Side-chain chemistry of a minibinder against a sulfur carrier subunit

A protein surface that mixes hydrophobic side chains with charges and exposed backbone poses a problem of balance, since a partner must cover the nonpolar parts without stranding polar groups away from water. Such a site was studied here on the molybdopterin synthase sulfur carrier subunit from Subtercola, using a helical minibinder of 92 residues. All structures were computed, and every statement about binding rests on a prediction for the interface rather than a measurement.

Target sequence: MDARSQAVTEGADGRSRVGVRVRYFAAAKAAAGVAEEVCEVGDGSTIDALLGEAGLGGHPVLGRSTFLVNGVATTDRAHLLRDADQLDVLPPFAGG

Starting binder sequence: HLNAEQFLSSLLNKFQRIIKEGKEKGLSAQEIYVKIAAELLKHASPLRAFRDDPTFNAGIAYIKRQLKKYLGPDKKKLYDQIVEILDDIINQ

Backbone model:
Amino acid sequence: MDARSQAVTEGADGRSRVGVRVRYFAAAKAAAGVAEEVCEVGDGSTIDALLGEAGLGGHPVLGRSTFLVNGVATTDRAHLLRDADQLDVLPPFAGG
Amino acid sequence: HLNAEQFLSSLLNKFQRIIKEGKEKGLSAQEIYVKIAAELLKHASPLRAFRDDPTFNAGIAYIKRQLKKYLGPDKKKLYDQIVEILDDIINQ
């Protein structure tokens, strides 16, 4: 397998780079340091991969977050993302 | 929804339904939190669009009072986190 990506912005192993719109709320916003951003990822990247590329991989607050993809809630960090998807990141529920 | 009052009333009715049905089904506080937060985010654009309406602040205050009532005194953390999300949406 080729260990080197062919392109920085697109085309590596057939995947285009896409823009996912991300909004962060409350404690997740504090963790991310921004209220919203556009994250560039490979098409079909997971939520987990997006967080890693945003520099938020392994952040304890975000590890327990609930996500909305285009308004549909999921806790599955393996959920796949597409161009122009809206990802909303909620802080974990703190109470019992 | 044609104005802020009607929109906020409709949103409150959705919250009432989520809480009532959640209690009937025995949903956890976390499950209710996720459902209400998802409903809030679904309406983020109209929430921001109506915030300059002169009745908006009174409507939001009313929603907050009703949420507190529906959730009950033993669910203060749930209430506080829902309000935190609502305020974040409005100010975004």

The starting design faced the target with its second and fourth helices. Binder Leu41 lay against target Phe25, Leu68, Asp88 and Leu90, while several binder residues surrounded Phe93 in the target's C-terminal tail. Binder Tyr33 hydrogen-bonded to the backbone of target Pro91, and binder Asp88 to that of target Ala26, besides forming a salt bridge with target Lys29. Each variant carried substitutions in the binder and was made from the running best, initially this design.

The Gln30Asn, Leu41Phe and Gln81Val variant was predicted to bind more weakly than the running best. Phe41 kept the leucine's partners and also reached target Arg23, and Asn30 gained a hydrogen bond to the backbone of target Phe93. Val81, however, could not make the glutamine's bonds to the backbone of target Pro92 and Ala94. That loss, or the bulk of the new ring, may have outweighed the gains.

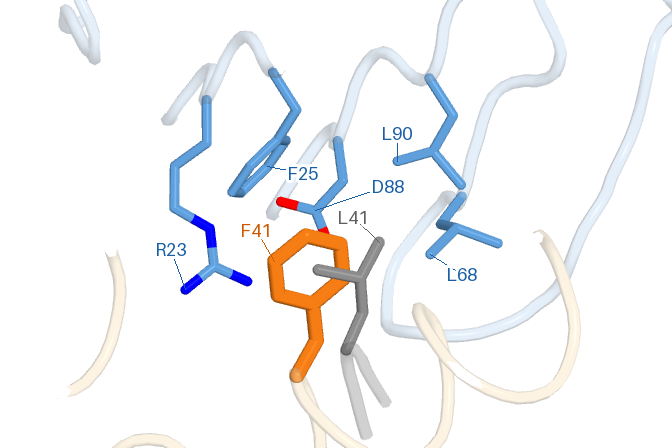
Leu41Phe beside target Arg23, Phe25, Leu68, Asp88 and Leu90, with the old side chain gray, the new one orange and target residues blue, as in all close-ups. Throughout, dashed lines are the polar contacts of just the one model drawn; the description keeps to bonds found in a majority of the models.

Predicted affinity following Tyr33Met and Asp88Ile decreased sharply. No reliable bound arrangement emerged, so the new contacts were unknown. Neither replacement could reproduce the original hydrogen bond to the target's backbone, and isoleucine offered target Lys29 no opposing charge.

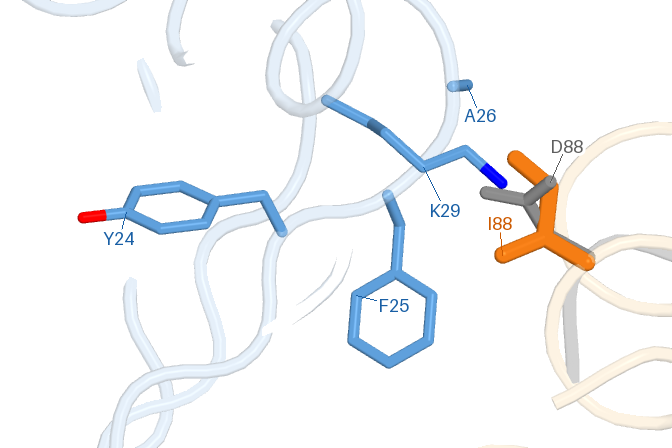
Asp88Ile, laid onto the earlier design's pose, near target Tyr24, Phe25, Ala26 and Lys29.

With Leu41Tyr and Glu84Arg, modelled binding weakened greatly, and the binder again could not be placed with confidence. Tyrosine would have brought a large ring and a hydroxyl into the leucine's mostly hydrophobic surroundings, while arginine reversed a charge beside target Ala26. Either might have been responsible.

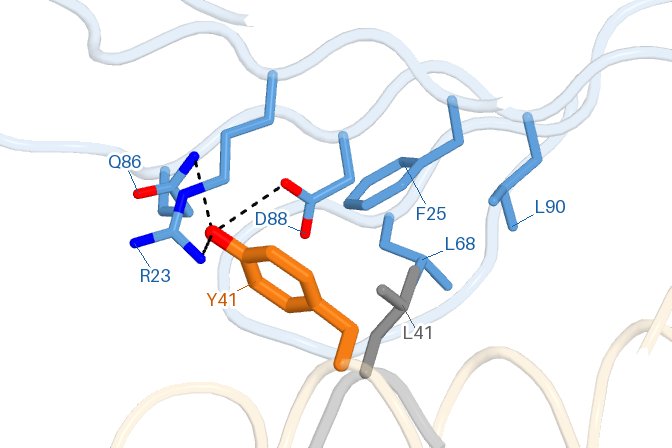
Leu41Tyr among target Arg23, Phe25, Leu68, Asp88 and Leu90.

The Ala29Asn and Gln92Met variant was expected to bind far more strongly, and became the running best. At the binder's C-terminus, Gln92 had only grazed target Tyr24, Phe25 and Ala35, whereas Met92 settled against Arg23, Phe25 and Glu36. Asn29 touched target Phe93, as the alanine had. A flexible, nonpolar methionine covering more of the Phe25 region was a plausible explanation, although it was not tested alone.

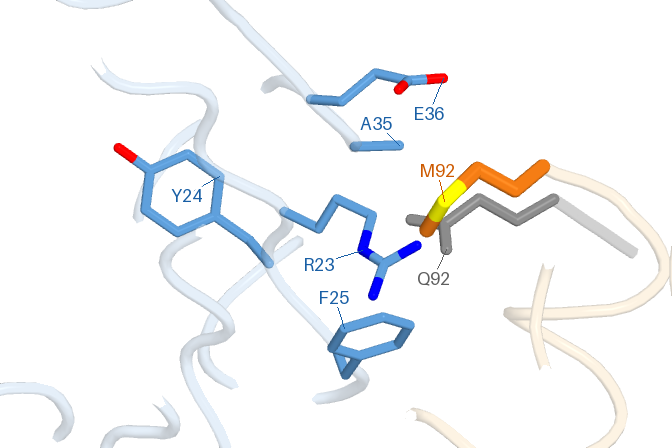
Gln92Met with target Arg23, Tyr24, Phe25, Ala35 and Glu36.

Computed affinity following Ala38Asn and Glu84Asp decreased. Asn38 met target Leu68, which the alanine had scarcely reached, but thereby set a polar amide against a hydrocarbon. The shorter Asp84 largely withdrew from target Ala26. Both residues also favor helices less than those they replaced, which may have contributed.

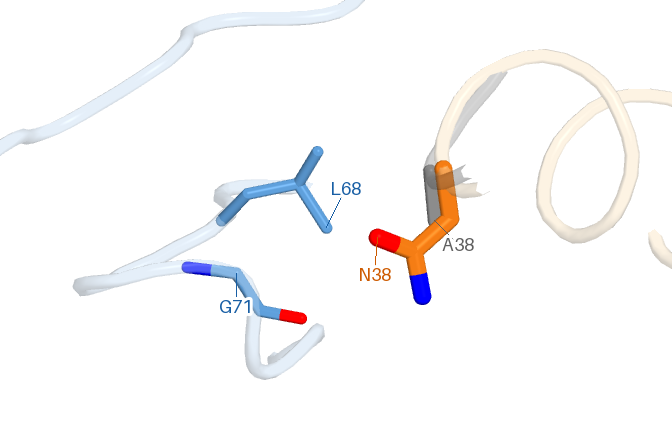
Ala38Asn near target Leu68 and Gly71.

With Tyr33Asn, Leu78Phe and Asp88Gly, predicted binding weakened severely. Asn33 lost the bond to target Pro91 and only brushed Phe93, while Phe78 left that ring and skimmed Ala94. Gly88 made no lasting contact, forfeiting the links to target Ala26 and Lys29. Binder Asn29, Gln30 and Ala37 lost contacts too, suggesting a general loosening.

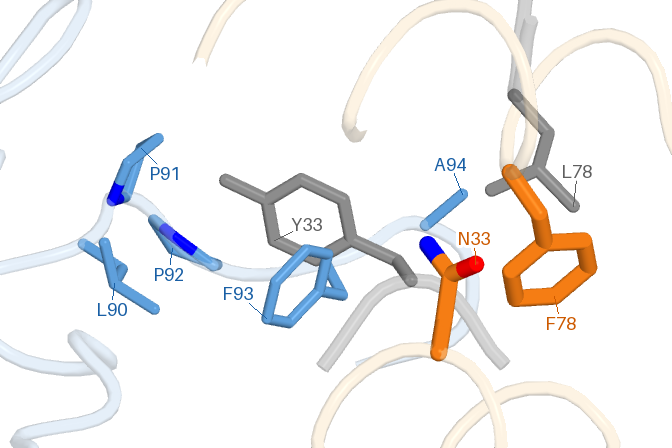
Tyr33Asn and Leu78Phe beside target Leu90, Pro91, Pro92, Phe93 and Ala94.

The Leu41Ile and Lys76Ala variant was predicted to bind more strongly and was carried forward. Ile41 touched the same target residues as the leucine, Phe25, Leu68 and Asp88, and position 76 stayed clear of the target. Elsewhere, binder Ile85 reached target Leu90, and binder Gln81 exchanged its backbone bond to target Pro92 for one to Gly95. A subtly better fit was possible, but the contacts did not settle the cause.

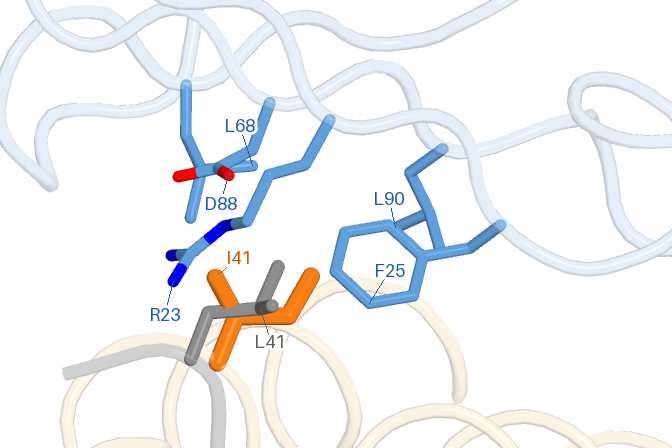
Leu41Ile amid target Arg23, Phe25, Leu68, Asp88 and Leu90.

Modelled affinity following Asn29Leu, Leu78Met and Gln81Ile increased, making this the running best. All three positions still touched target Phe93, now with uniformly nonpolar side chains. Ile81 gave up the glutamine's bonds to the backbone of target Ala94 and Gly95, while binder Gln30 turned to hydrogen-bond with target Thr66 and binder Ala38 met target Leu68. Hydrophobic enclosure of Phe93 apparently compensated, so losing the glutamine's bonds was not necessarily costly.

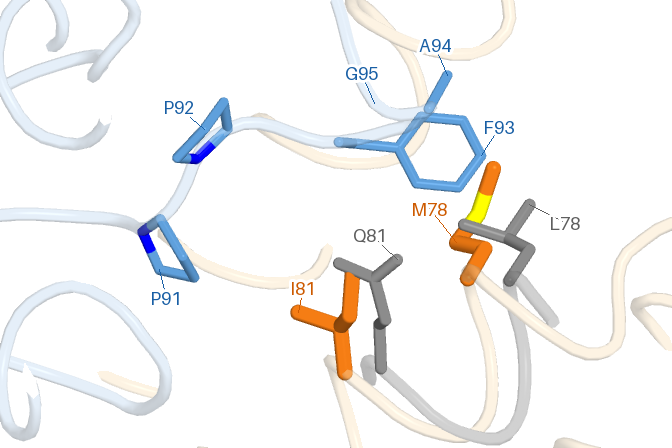
Gln81Ile and Leu78Met along the target's tail, from Pro91 through Phe93 to Gly95.

With Leu29Tyr, Tyr33Lys and Glu84Arg, computed binding weakened greatly. Tyr29 lost hold of target Phe93, and Lys33 lay against that ring without bonding to Pro91. Arg84 still touched target Ala26, though its positive charge may have been unwelcome on the side of the site bearing target Lys29.

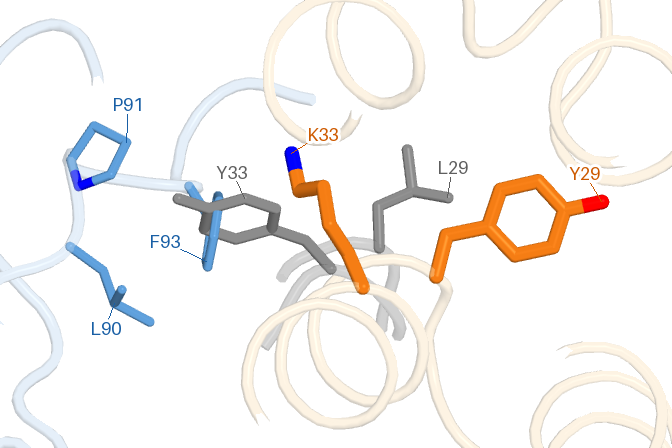
Tyr33Lys and Leu29Tyr near target Leu90, Pro91 and Phe93.

The Leu29Ala and Ala37Lys variant was expected to bind far more weakly, and yielded no trustworthy model of the complex. Alanine had already been accommodated at position 29 in the starting design, so suspicion fell on Lys37, a long, charged residue where a methyl group had rested against target Leu90.

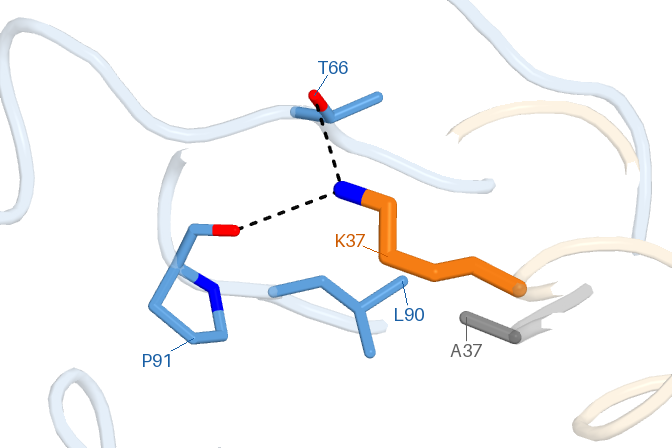
Ala37Lys with target Thr66, Leu90 and Pro91.

Predicted affinity following Ile41Lys and Glu84His decreased steeply. Lys41 retained the isoleucine's partners and formed a salt bridge with target Asp88, but also approached the like charge of target Arg23. His84 stayed against target Ala26. The cost of placing a charge between target Phe25 and Leu68 probably exceeded the value of the ion pair, although the histidine could have shared the blame.

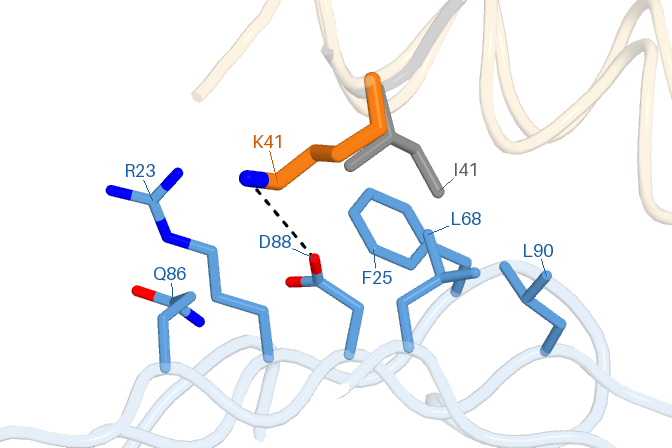
Ile41Lys among target Arg23, Phe25, Leu68, Asp88 and Leu90.

With Asn3Ser and Lys77Ala, modelled binding held steady, and the running best was retained. Position 3 lay away from the target, and position 77 only grazed target Phe93 with either side chain, so little was at stake.

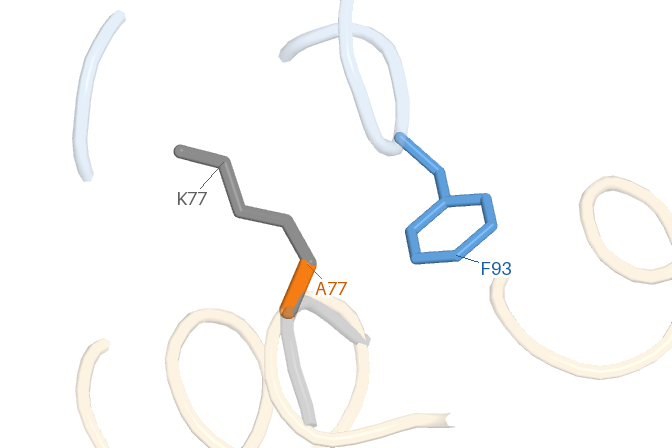
Lys77Ala near target Phe93.

The Ala38Phe and Glu84Asp variant was predicted to bind more weakly. Phe38 spread beyond target Leu68 to Thr66, Ala73 and Leu90, but binder Val34 lost touch with Thr66, perhaps through crowding. Asp84 again retreated from target Ala26. Because both variants at position 38 carried this aspartate, it could have accounted for both declines.

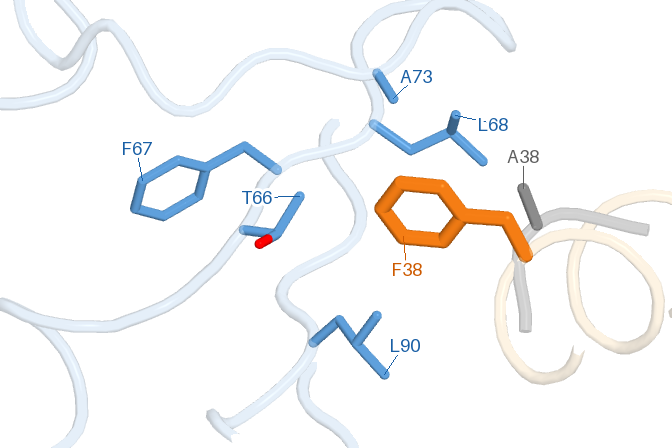
Ala38Phe against target Thr66, Leu68, Ala73 and Leu90.

Computed affinity following Gly26Lys and Met78Leu was maintained, and neither substitution was kept. The binder's loop position 26 made no persistent contact, and leucine rested on target Phe93 as methionine had. The earlier gain therefore seemed to owe little to Met78.

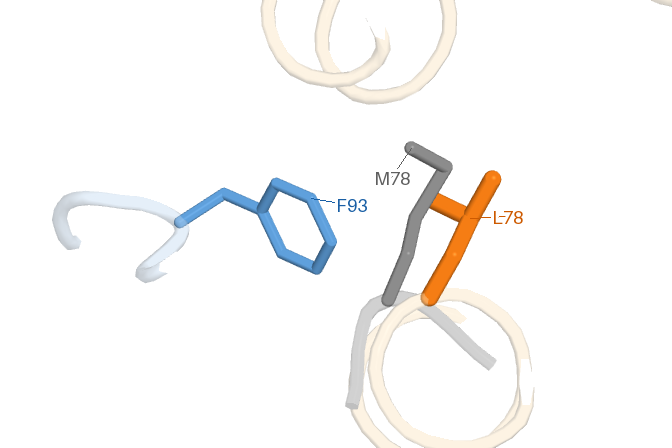
Met78Leu beside target Phe93.

With Gln30Asn, Met78Leu and Ile81Glu, predicted binding weakened. Asn30 traded the bond to target Thr66 for one to the Phe93 backbone, and binder Tyr33 lost its bond to target Pro91. Leu78 and Glu81 both still touched target Phe93. Since Leu78 had just been tolerated, a carboxylate beside the aromatic ring was a likelier liability.

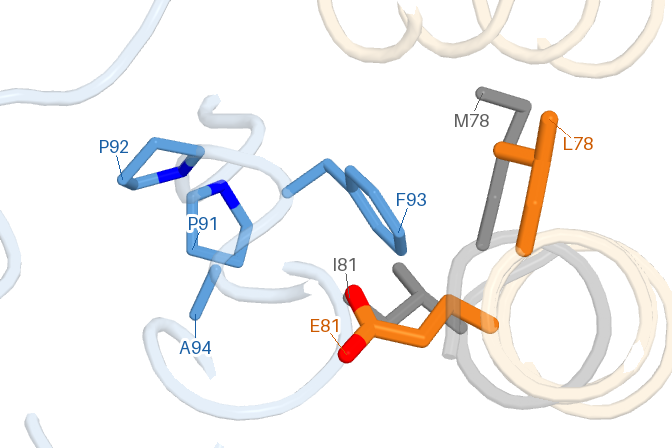
Ile81Glu and Met78Leu with target Pro91, Pro92, Phe93 and Ala94.

The Glu84Gln and Ile85Val variant was expected to bind on par with the running best, which it did not replace. Gln84 preserved the contact with target Ala26, and Val85 that with target Phe25. A negative charge thus appeared dispensable at position 84 when the glutamate's length and shape were kept.

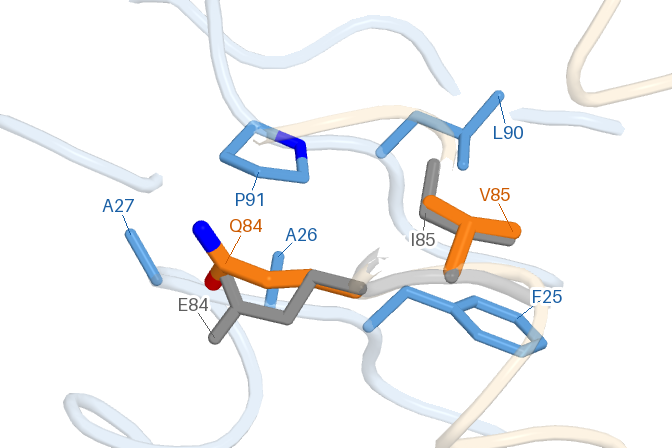
Ile85Val and Glu84Gln near target Phe25, Ala26, Leu90 and Pro91.

Modelled affinity following Phe7Leu and Lys23Arg was maintained, leaving the running best in place. Both positions belonged to the binder's first helix, and neither engaged the target before or after substitution.

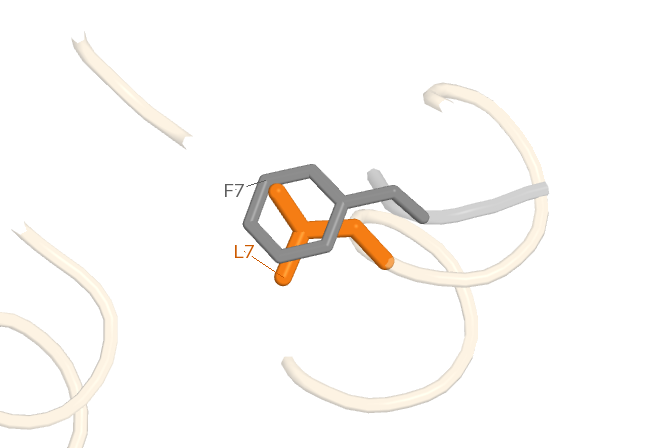
Phe7Leu, with no target residue close enough to be drawn.

With Gln30Asn, Lys77Ala and Ile85Val, computed binding held steady, and none was adopted. Asn30 lost the bond to target Thr66, Ala77 made fuller contact with target Phe93, and Val85 remained on target Phe25. The Thr66 bond seemed expendable, which pointed away from Asn30 as the cause of the earlier declines.

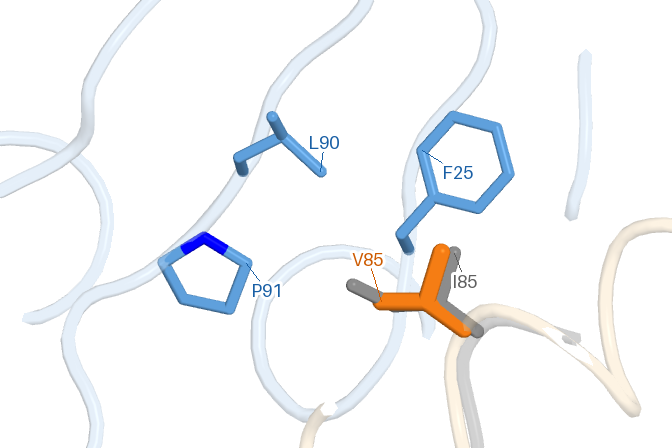
Ile85Val with target Phe25, Leu90 and Pro91.

The Tyr33Phe and Asp88Phe variant was predicted to bind far more weakly. Phe33 still lay against target Phe93 but lacked the hydroxyl to bond with Pro91. Phe88 exchanged the links to target Ala26 and Lys29 for contact with Phe25 and Ala35, while binder Met92 lost its place on Phe25. Aromatic surface seemed a poor replacement for these polar interactions.

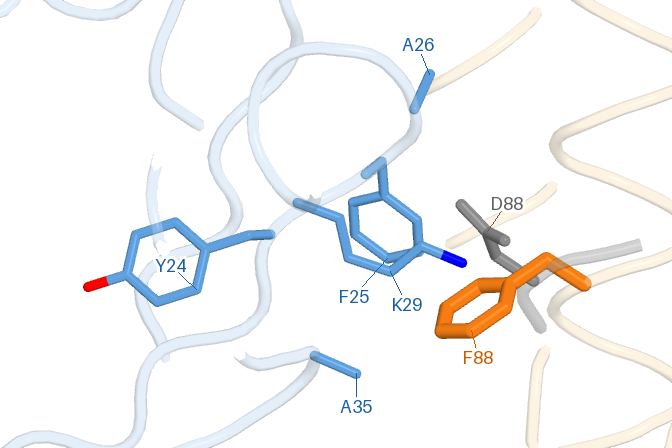
Asp88Phe among target Tyr24, Phe25, Ala26, Lys29 and Ala35.

The best design overall was therefore the variant that introduced Asn29Leu, Leu78Met and Gln81Ile. Relative to the start it carried Ala29Leu, Leu41Ile, Lys76Ala, Leu78Met, Gln81Ile and Gln92Met, and it was predicted to bind far more strongly, through a confidently modelled interface.

Final binder sequence: HLNAEQFLSSLLNKFQRIIKEGKEKGLSLQEIYVKIAAELIKHASPLRAFRDDPTFNAGIAYIKRQLKKYLGPDKAKMYDIIVEILDDIINM

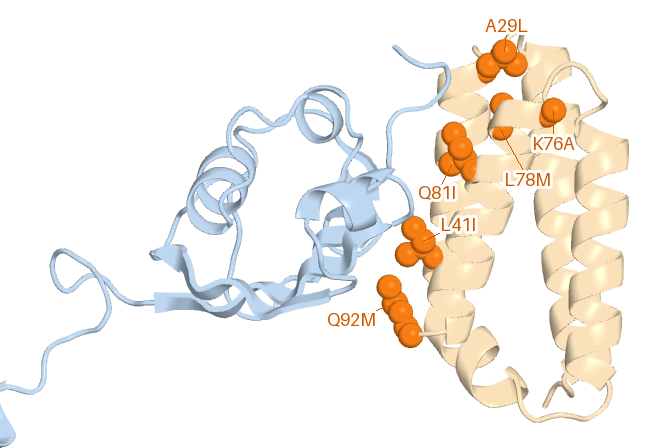
The whole final complex, with the target pale blue, the binder pale orange and side chains that differ from the start as orange spheres.

The predictions favored aliphatic cover for two of the target's aromatic rings. Around target Phe93, this meant leucine at binder position 29, methionine or leucine at 78 and isoleucine at 81. Around target Phe25, it meant isoleucine at 41, isoleucine or valine at 85, the unvaried Ile89, and methionine at 92, which accompanied the largest gain. They also favored keeping binder Tyr33 for the backbone of target Pro91, and binder Asp88 for target Ala26 and Lys29. Every variant lacking either fared far worse, though neither was changed alone.

Alanine remained the preferred residue at binder positions 37 and 38, facing target Leu90 and Leu68, and glutamate or glutamine suited position 84, beside target Ala26. With the caution that substitutions always came in groups, the predictions argued against a charge at 37, 41 or 81, an aromatic ring at 29, 38, 41 or 78, and aspartate, arginine or histidine at 84. Extra contacts, even a salt bridge, brought no assurance of stronger predicted binding.